# A nanobody against an archaeal ACT domain-containing protein

The target is an ACT domain-containing protein from Candidatus Bathyarchaeota archaeon.

Target sequence: MCGEYMLSIDGIGSIDTVIKSLLVIRRSRLKFRSVEATTNGYGVKIKIRINGLDDEASWIARKIESIASIASVQLLKGDC

Starting nanobody, numbered sequentially along the chain: QVQLQESGGGLVQAGGSLRLSCAASGTSISYGGSGWYRQAPGKEREFVATIKSNGNLFYADSVKGRFTISRDNAKNTVYLQMNSLKPEDTAVYYCAVSDSGQPYLTYWGQGTQVTVSS

Co-folded model of the target and the binder:
């Protein structure tokens, strides 16, 4: 589907990092679809599915990557 | 067209060292995040080490103190120095780089096998 993206996020800070990531998305123009988050001790892995424009998705991925507790962000584009 | 070529994997005895290299072409590693991930059979891919776009380094707890990530911007290459290797480090190691231009995309290498024997 065109305009679909998934953010694959690795970081630390458990639930707090999930909340920070979602707040970045909430303030965007992207359409939220789903979130999956798994914690292991202090570590966290988050997958967020969104729809929107390439530029906005890219900007949001960059903003999330700038969060201090985030180790990496991968922006994966759906098939089009 | 972005291409990533991993090298430096192989078979090594426990306690040994390896240095992995990931040479990038078609994008510059200077402006984005770069990192190494690994996947053992039957497990999900896990992050190992990253250099964030702001230059900050992150390491997985399991490799902290033993592995060192670095990059050489002139060679457009990211490295992973792996010391004091353990059998638990056995996995396929993948390089990942993010192009910080528009669009922001993450590119993956094909992987290089690291096998640590006891």
């Amino acid at each position: 589907m065109c305009g679909e993206y998934m953010l694959s996020i690795d970081g630390i800070g458990s639930i707090d990092t999930v909340i920070k990531s979602l707040l970045v998305i909430r303030r965007s123009r992207l359409k939220f679809r789903s979130v999956e988050a798994t914690t292991n001790g202090y570590g966290v892995k988050i997958k967020i599915r969104i729809n929107g424009l390439d530029d906005e998705a890219s900007w949001i991925a960059r903003k999330i990557e700038s969060i201090a507790s985030i180790a990496s962000v991968q922006l994966l584009k759906g098939d089009c | 067209q972005v291409q990533l070529q991993e090298s430096g994997g192989g078979l090594v005895q426990a306690g040994g060292s390896l240095r992995l290299s990931c040479a990038a072409s078609g994008t510059s590693i200077s402006y984005g995040g770069s990192g190494w991930y690994r996947q053992a059979p039957g497990k999900e891919r896990e992050f190992v080490a990253t250099i964030k776009s702001n230059g900050n380094l992150f390491y997985a707890d399991s490799v902290k103190g033993r592995f060192t990530i670095s990059r050489d911007n002139a060679k457009n290459t990211v490295y992973l120095q792996m010391n004091s290797l353990k059998p638990e480090d056995t996995a396929v190691y993948y390089c990942a780089v993010s192009d910080s231009g528009q669009p922001y995309l993450t590119y993956w290498g094909q992987g290089t096998q690291v096998t640590v024997s006891s």

Every structure and every effect on binding described here comes from computation, and none has been measured.

## Round 1: Thr106Asp

Where Thr106Asp is made in CDR3, the binder's predicted affinity falls steeply. Threonine rests against target Gln74, whereas the aspartate variant cannot be placed reliably on the target. A charge may be a poor substitute for threonine's branched, partly nonpolar side chain. The starting design remains the template, the best design so far, on which each mutation is made.

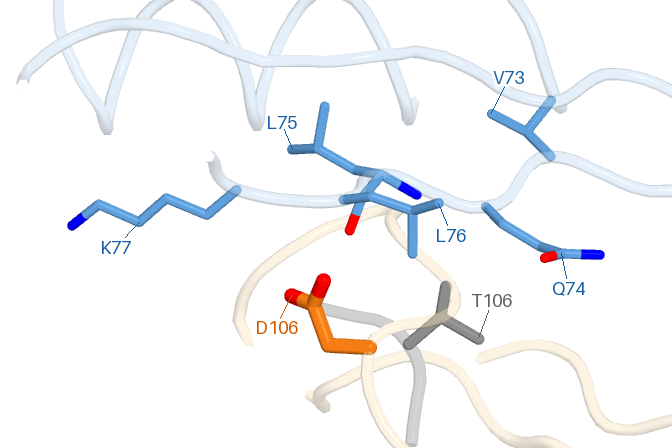
Thr106Asp overlaid on the template's pose near target Val73 to Lys77, with the old side chain gray, the new one orange and target residues blue. The close-ups each come from a single predicted structure, whose polar contacts are dashed; a bond that most other predictions lack is treated as absent in the text.

## Round 2: Gly101Ser

Binding to the target, given Gly101Ser, is predicted to stay about level. Glycine and serine at this CDR3 position both merely graze target Arg62, so the added hydroxyl finds no evident use. The template keeps glycine.

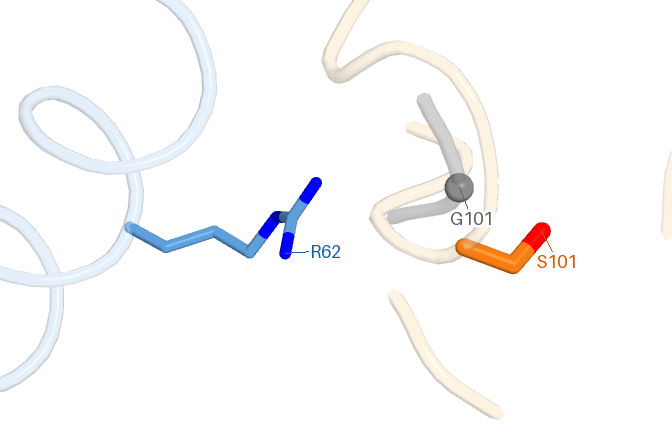
Gly101Ser beside target Arg62.

## Round 3: Lys52Met

If Lys52Met is applied to CDR2, binding is expected to go down sharply. Lysine hydrogen-bonds to the backbone of target Glu65, Ile67 and Ile70, and with methionine no dependable complex emerges. Methionine offers similar length but cannot donate hydrogen bonds to backbone carbonyls, which suggests that the ammonium tip is what counts. Lysine stays.

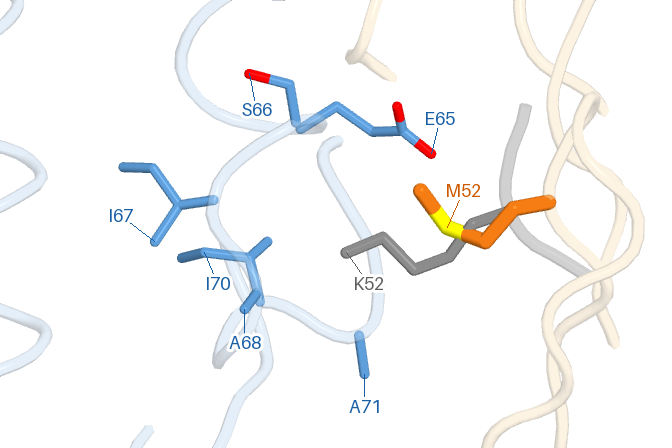
Lys52Met overlaid on the template's pose, near target Glu65, Ile67 and Ile70.

## Round 4: Leu105Pro

When Leu105Pro is applied to CDR3, the modelled hold on the target weakens. Leucine only brushes target Leu75, yet the proline variant has no well-defined placement. Proline restricts the backbone and removes an amide hydrogen, so the cost may lie in loop shape. The mutation is discarded.

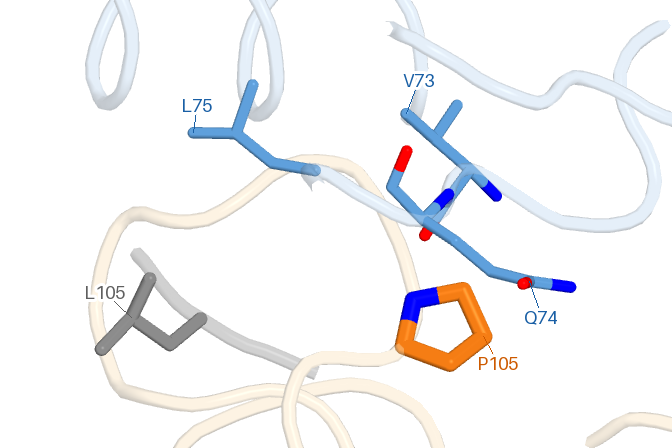
Leu105Pro overlaid on the template's pose, beside target Val73, Gln74 and Leu75.

## Round 5: Gln102Trp

Where Gln102Trp is made in CDR3, predicted affinity is roughly preserved. Glutamine lightly touches target Asp55 and Ser58. Tryptophan leans on Asp55, and binder Tyr104 gains a hydrogen bond to the backbone of target Val73. These additions bring no clear benefit, and the template is unchanged.

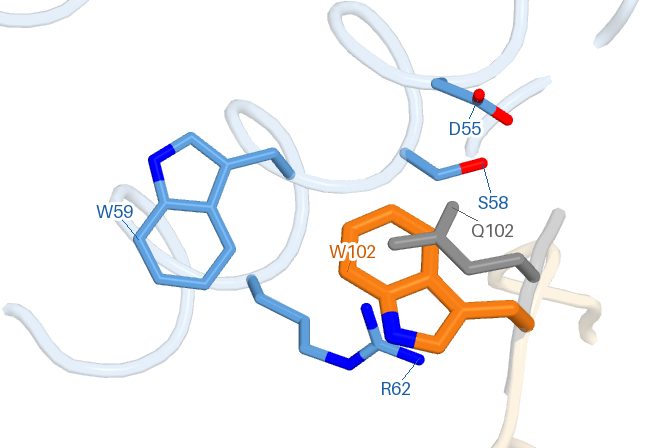
Gln102Trp with target Asp55, Ser58, Trp59 and Arg62.

## Round 6: Tyr104Phe

Predicted binding, given Tyr104Phe in CDR3, rises. Tyrosine lies against Ser58 and Ala61 of the target helix, and its backbone hydrogen-bonds to Ser58. Phenylalanine keeps these contacts and also meets target Arg62, Glu65, Val73 and Leu75. Without the hydroxyl, the ring probably settles more easily into a partly nonpolar hollow between helix and strand.

Elsewhere, binder Glu44 gains a salt bridge to target Lys47. Target Glu65 acquires a hydrogen bond from binder Ser100, while losing its bonds to binder Ser53 and its packing with binder Lys52. This variant becomes the template.

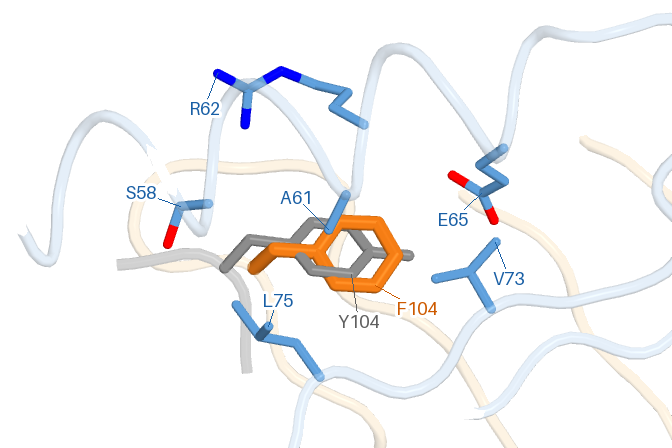
Tyr104Phe among target Ser58, Ala61, Arg62, Glu65, Val73 and Leu75.

## Round 7: Thr50Phe

If Thr50Phe is applied to CDR2, computed binding goes down. Threonine hydrogen-bonds to the backbone of target Ala71. Phenylalanine instead presses against target Ile12 and Ala71, and the binder sits differently. The ring may be too large for the original arrangement, and it cannot replace the polar bond. Threonine is retained.

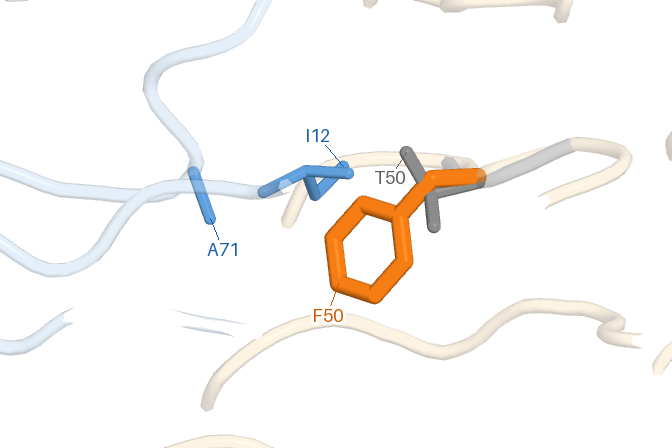
Thr50Phe near target Ile12 and Ala71, with the template overlaid on the new pose.

## Round 8: Phe58Tyr

When Phe58Tyr is applied to CDR2, the predicted grip on the target persists much as before. Phenylalanine covers target Ile12, Ser69, Ile70 and Ala71. Tyrosine gives up the Ser69 contact and adds a hydrogen bond to the backbone of target Ala68, apparently an even exchange. The template keeps phenylalanine.

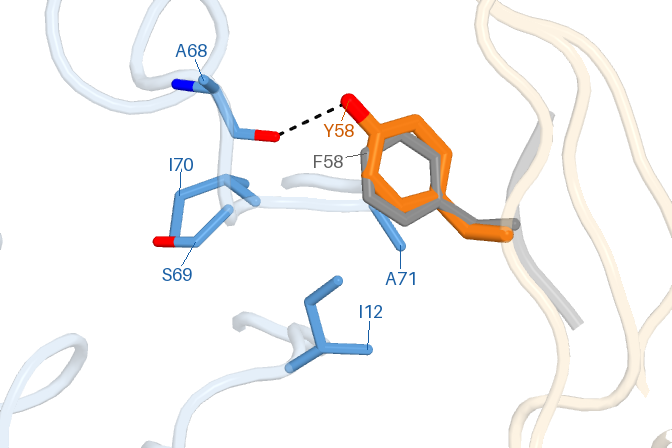
Phe58Tyr with target Ile12 and Ala68 to Ala71.

## Round 9: Gln102Tyr

Where Gln102Tyr is made, predicted affinity declines. In the current template, this CDR3 glutamine hydrogen-bonds to target Arg62 and the backbone of target Asp55. Tyrosine instead lies against target Asp55 and Ser58. Target Glu65 regains its packing with binder Lys52 but loses its bond to binder Ser100. That indirect loss may contribute, though the contacts do not settle the cause. Glutamine stays.

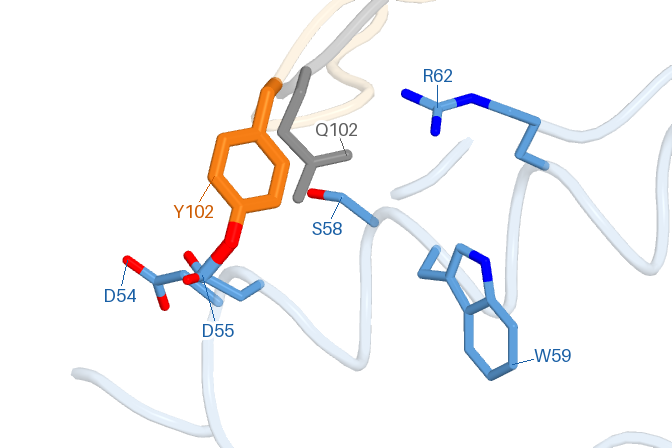
Gln102Tyr near target Asp55, Ser58 and Arg62.

## Round 10: Ser98Thr

Binding, given Ser98Thr in CDR3, is computed to rise. Both residues make only glancing contact with target Glu65 and Val73, so the contacts do not explain the gain. Threonine's branched side chain might steady the base of the loop. The mutation joins Tyr104Phe in the template.

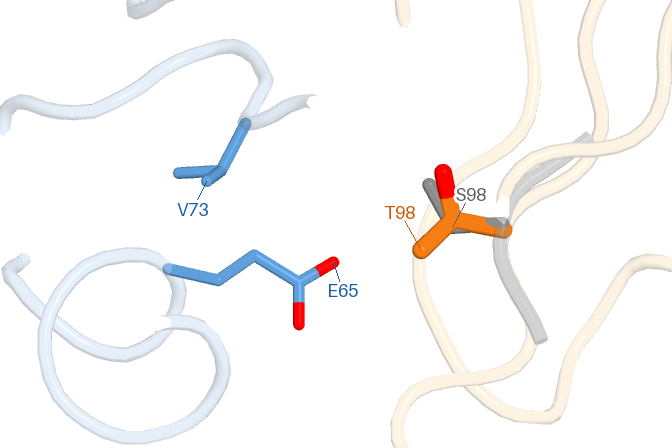
Ser98Thr beside target Glu65 and Val73.

## Round 11: Thr50Phe

If Thr50Phe is applied to the template carrying Thr98, binding is predicted to go down steeply. Threonine both touches target Ala71 and bonds to its backbone. Phenylalanine again trades that bond for nonpolar contact with target Ile12 and Ala71 in an altered pose, which seems poor compensation. The mutation is not kept.

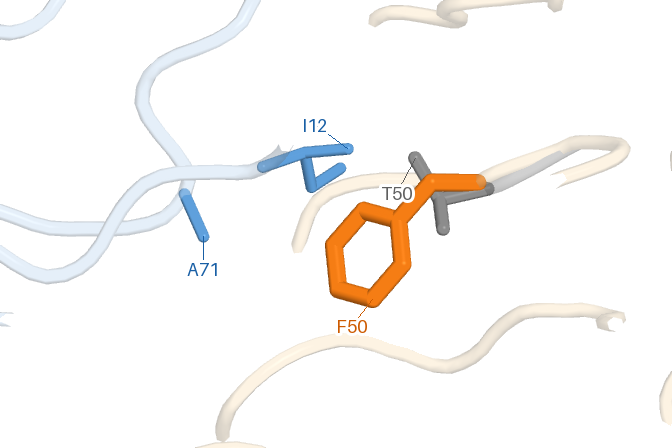
Thr50Phe with target Ile12 and Ala71, the template superimposed on the new pose.

## Round 12: Thr106Ser

When Thr106Ser is applied, modelled binding weakens greatly. In this template the CDR3 threonine only skims target Val73 and Gln74, and serine makes no lasting contact. Binder Gln102 loses its bond to the backbone of target Asp55, and binder Phe104 parts from target Glu65, although binder Ser53 recovers its bonds to that glutamate.

Removing a single methyl group thus has effects along the loop. Together with the aspartate result, this suggests that threonine's branched shape helps to position CDR3. The template keeps it.

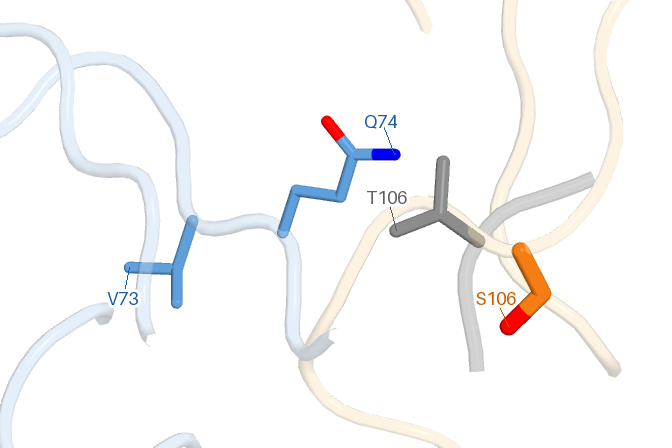
Thr106Ser beside target Val73 and Gln74.

## Round 13: Lys52Thr

Where Lys52Thr is made in CDR2, predicted affinity plunges. The lysine here bonds to the backbone of target Glu65 and Ile70, while threonine simply rests on target Ala71. The salt bridge from binder Glu44 to target Lys47 also disappears. Methionine has length without a donor and threonine a donor without length, so the site appears to need both. Lysine is retained.

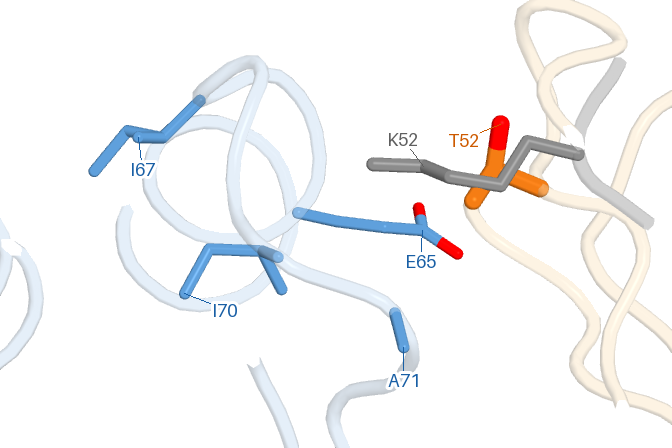
Lys52Thr with target Glu65, Ile67, Ile70 and Ala71.

## Round 14: Pro103Glu

Computed binding, given Pro103Glu in CDR3, drops heavily. Proline has only marginal contact with target Ser58, but the glutamate variant yields no trustworthy pose. Proline may shape the loop next to binder Phe104, or a new negative charge may be unwelcome near target Asp54 and Asp55. This round cannot separate the two, and proline stays.

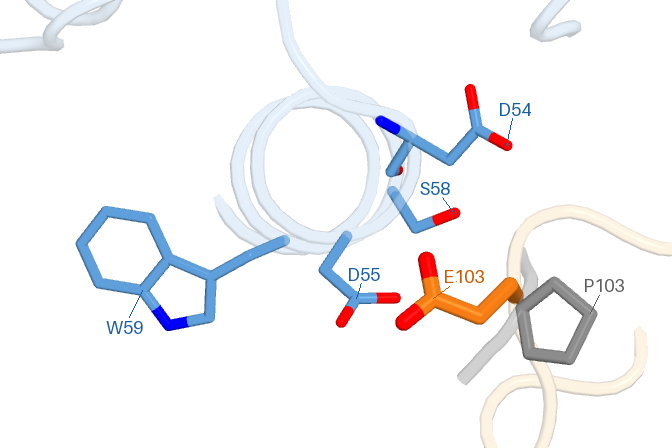
Pro103Glu overlaid on the template's pose, near target Asp54, Asp55, Ser58 and Trp59.

## Round 15: Ser100Arg

If Ser100Arg is applied to CDR3, binding is expected to go up. Serine offers a hydrogen bond to target Glu65. Arginine forms a salt bridge there and hydrogen-bonds to target Ser66. It also lies along target Arg62, with hydrogen bonds involving the backbone of each residue. Its length and positively charged tip plausibly let it engage successive turns of the helix. The mutation enters the template.

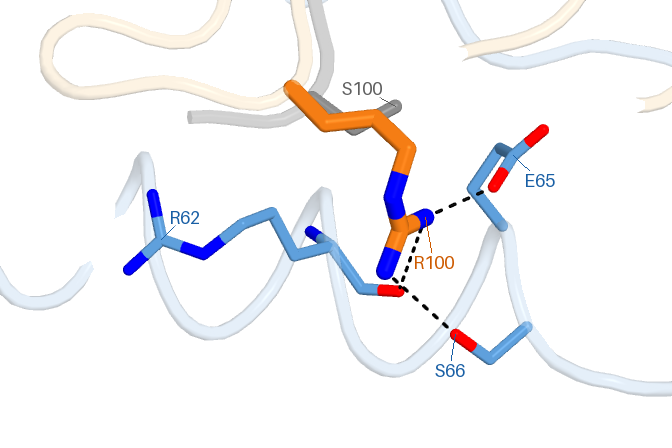
Ser100Arg with target Arg62, Glu65 and Ser66.

## Round 16: Thr50Phe

When Thr50Phe is applied to the template carrying Arg100, the predicted association weakens severely. Once more the bond to the backbone of target Ala71 is lost, the ring meets target Ile12 and Ala71, and the pose shifts. The changes in CDR3 evidently do not make this CDR2 site more tolerant of a ring. Threonine remains.

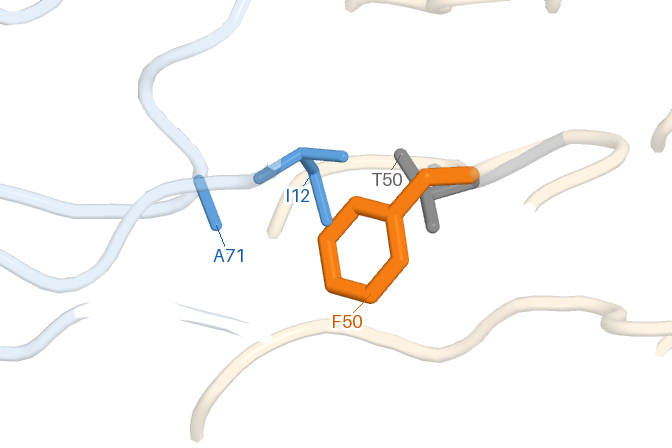
Thr50Phe beside target Ile12 and Ala71, with the template laid over the new pose.

## Round 17: Gln102Pro

Where Gln102Pro is made in CDR3, computed affinity is essentially preserved. Glutamine now hydrogen-bonds to target Asp55 and Ser58 and rests against Asp55, whereas proline just grazes target Arg62. The backbone bond from binder Gly101 to Arg62 is lost too. These bonds may be worth little, or proline's rigidity may offset their loss. The template keeps glutamine.

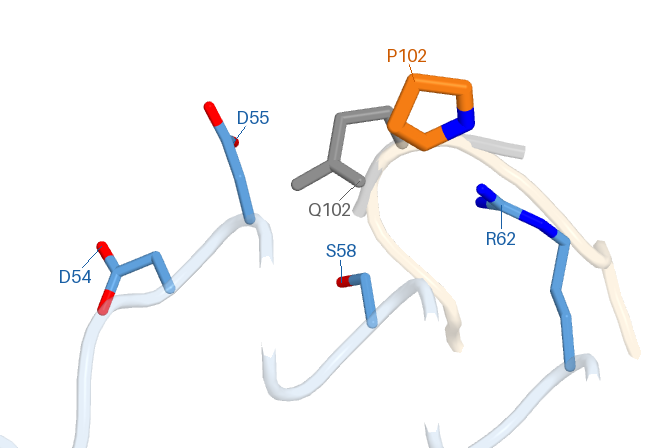
Gln102Pro near target Asp54, Asp55, Ser58 and Arg62.

## The final design

The best design is the template from round 15, which carries Ser98Thr, Ser100Arg and Tyr104Phe. It is predicted to bind far better than the starting nanobody, and its interface is modelled with confidence.

Final sequence: QVQLQESGGGLVQAGGSLRLSCAASGTSISYGGSGWYRQAPGKEREFVATIKSNGNLFYADSVKGRFTISRDNAKNTVYLQMNSLKPEDTAVYYCAVTDRGQPFLTYWGQGTQVTVSS

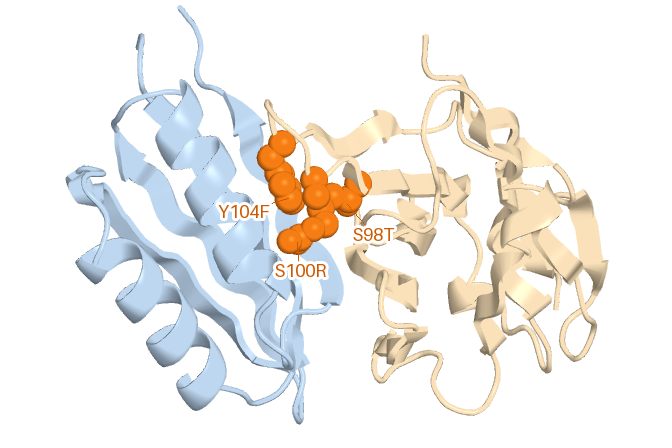
The final complex, with the target pale blue, the binder pale orange and the side chains changed by Ser98Thr, Ser100Arg and Tyr104Phe as orange spheres.

## What this target wants from a binder

Along the target helix, the predictions favor a CDR3 with a nonpolar aromatic ring at 104, reaching across to target Val73 and Leu75, and a long cationic side chain at 100, paired with target Glu65. They also prefer threonine to serine at binder position 98, for no visible reason in the contacts.

For the target backbone from Glu65 to Ala71, they favor hydrogen-bond donors of suitable reach in CDR2: a small threonine at 50 and a long lysine at 52. Either phenylalanine or tyrosine at binder position 58 covers target Ile12 and Ile70. The framework adds contacts that no mutation probes, with binder Tyr37 and Phe47 at target Asp10, binder Glu44 at target Lys47, and binder Trp108 at target Gln74.

In the binder, the predictions argue against a bulky ring at 50, the loss of Lys52, proline at 105, glutamate at 103, and aspartate or serine in place of Thr106. Position 102 is more forgiving, accepting tryptophan or proline on the templates tried, though not tyrosine. Light contact does not make a position safe to mutate: Pro103, Leu105 and Thr106 have little direct hold on the target, yet the predictions favor keeping them, probably because they shape the loop that presents Phe104.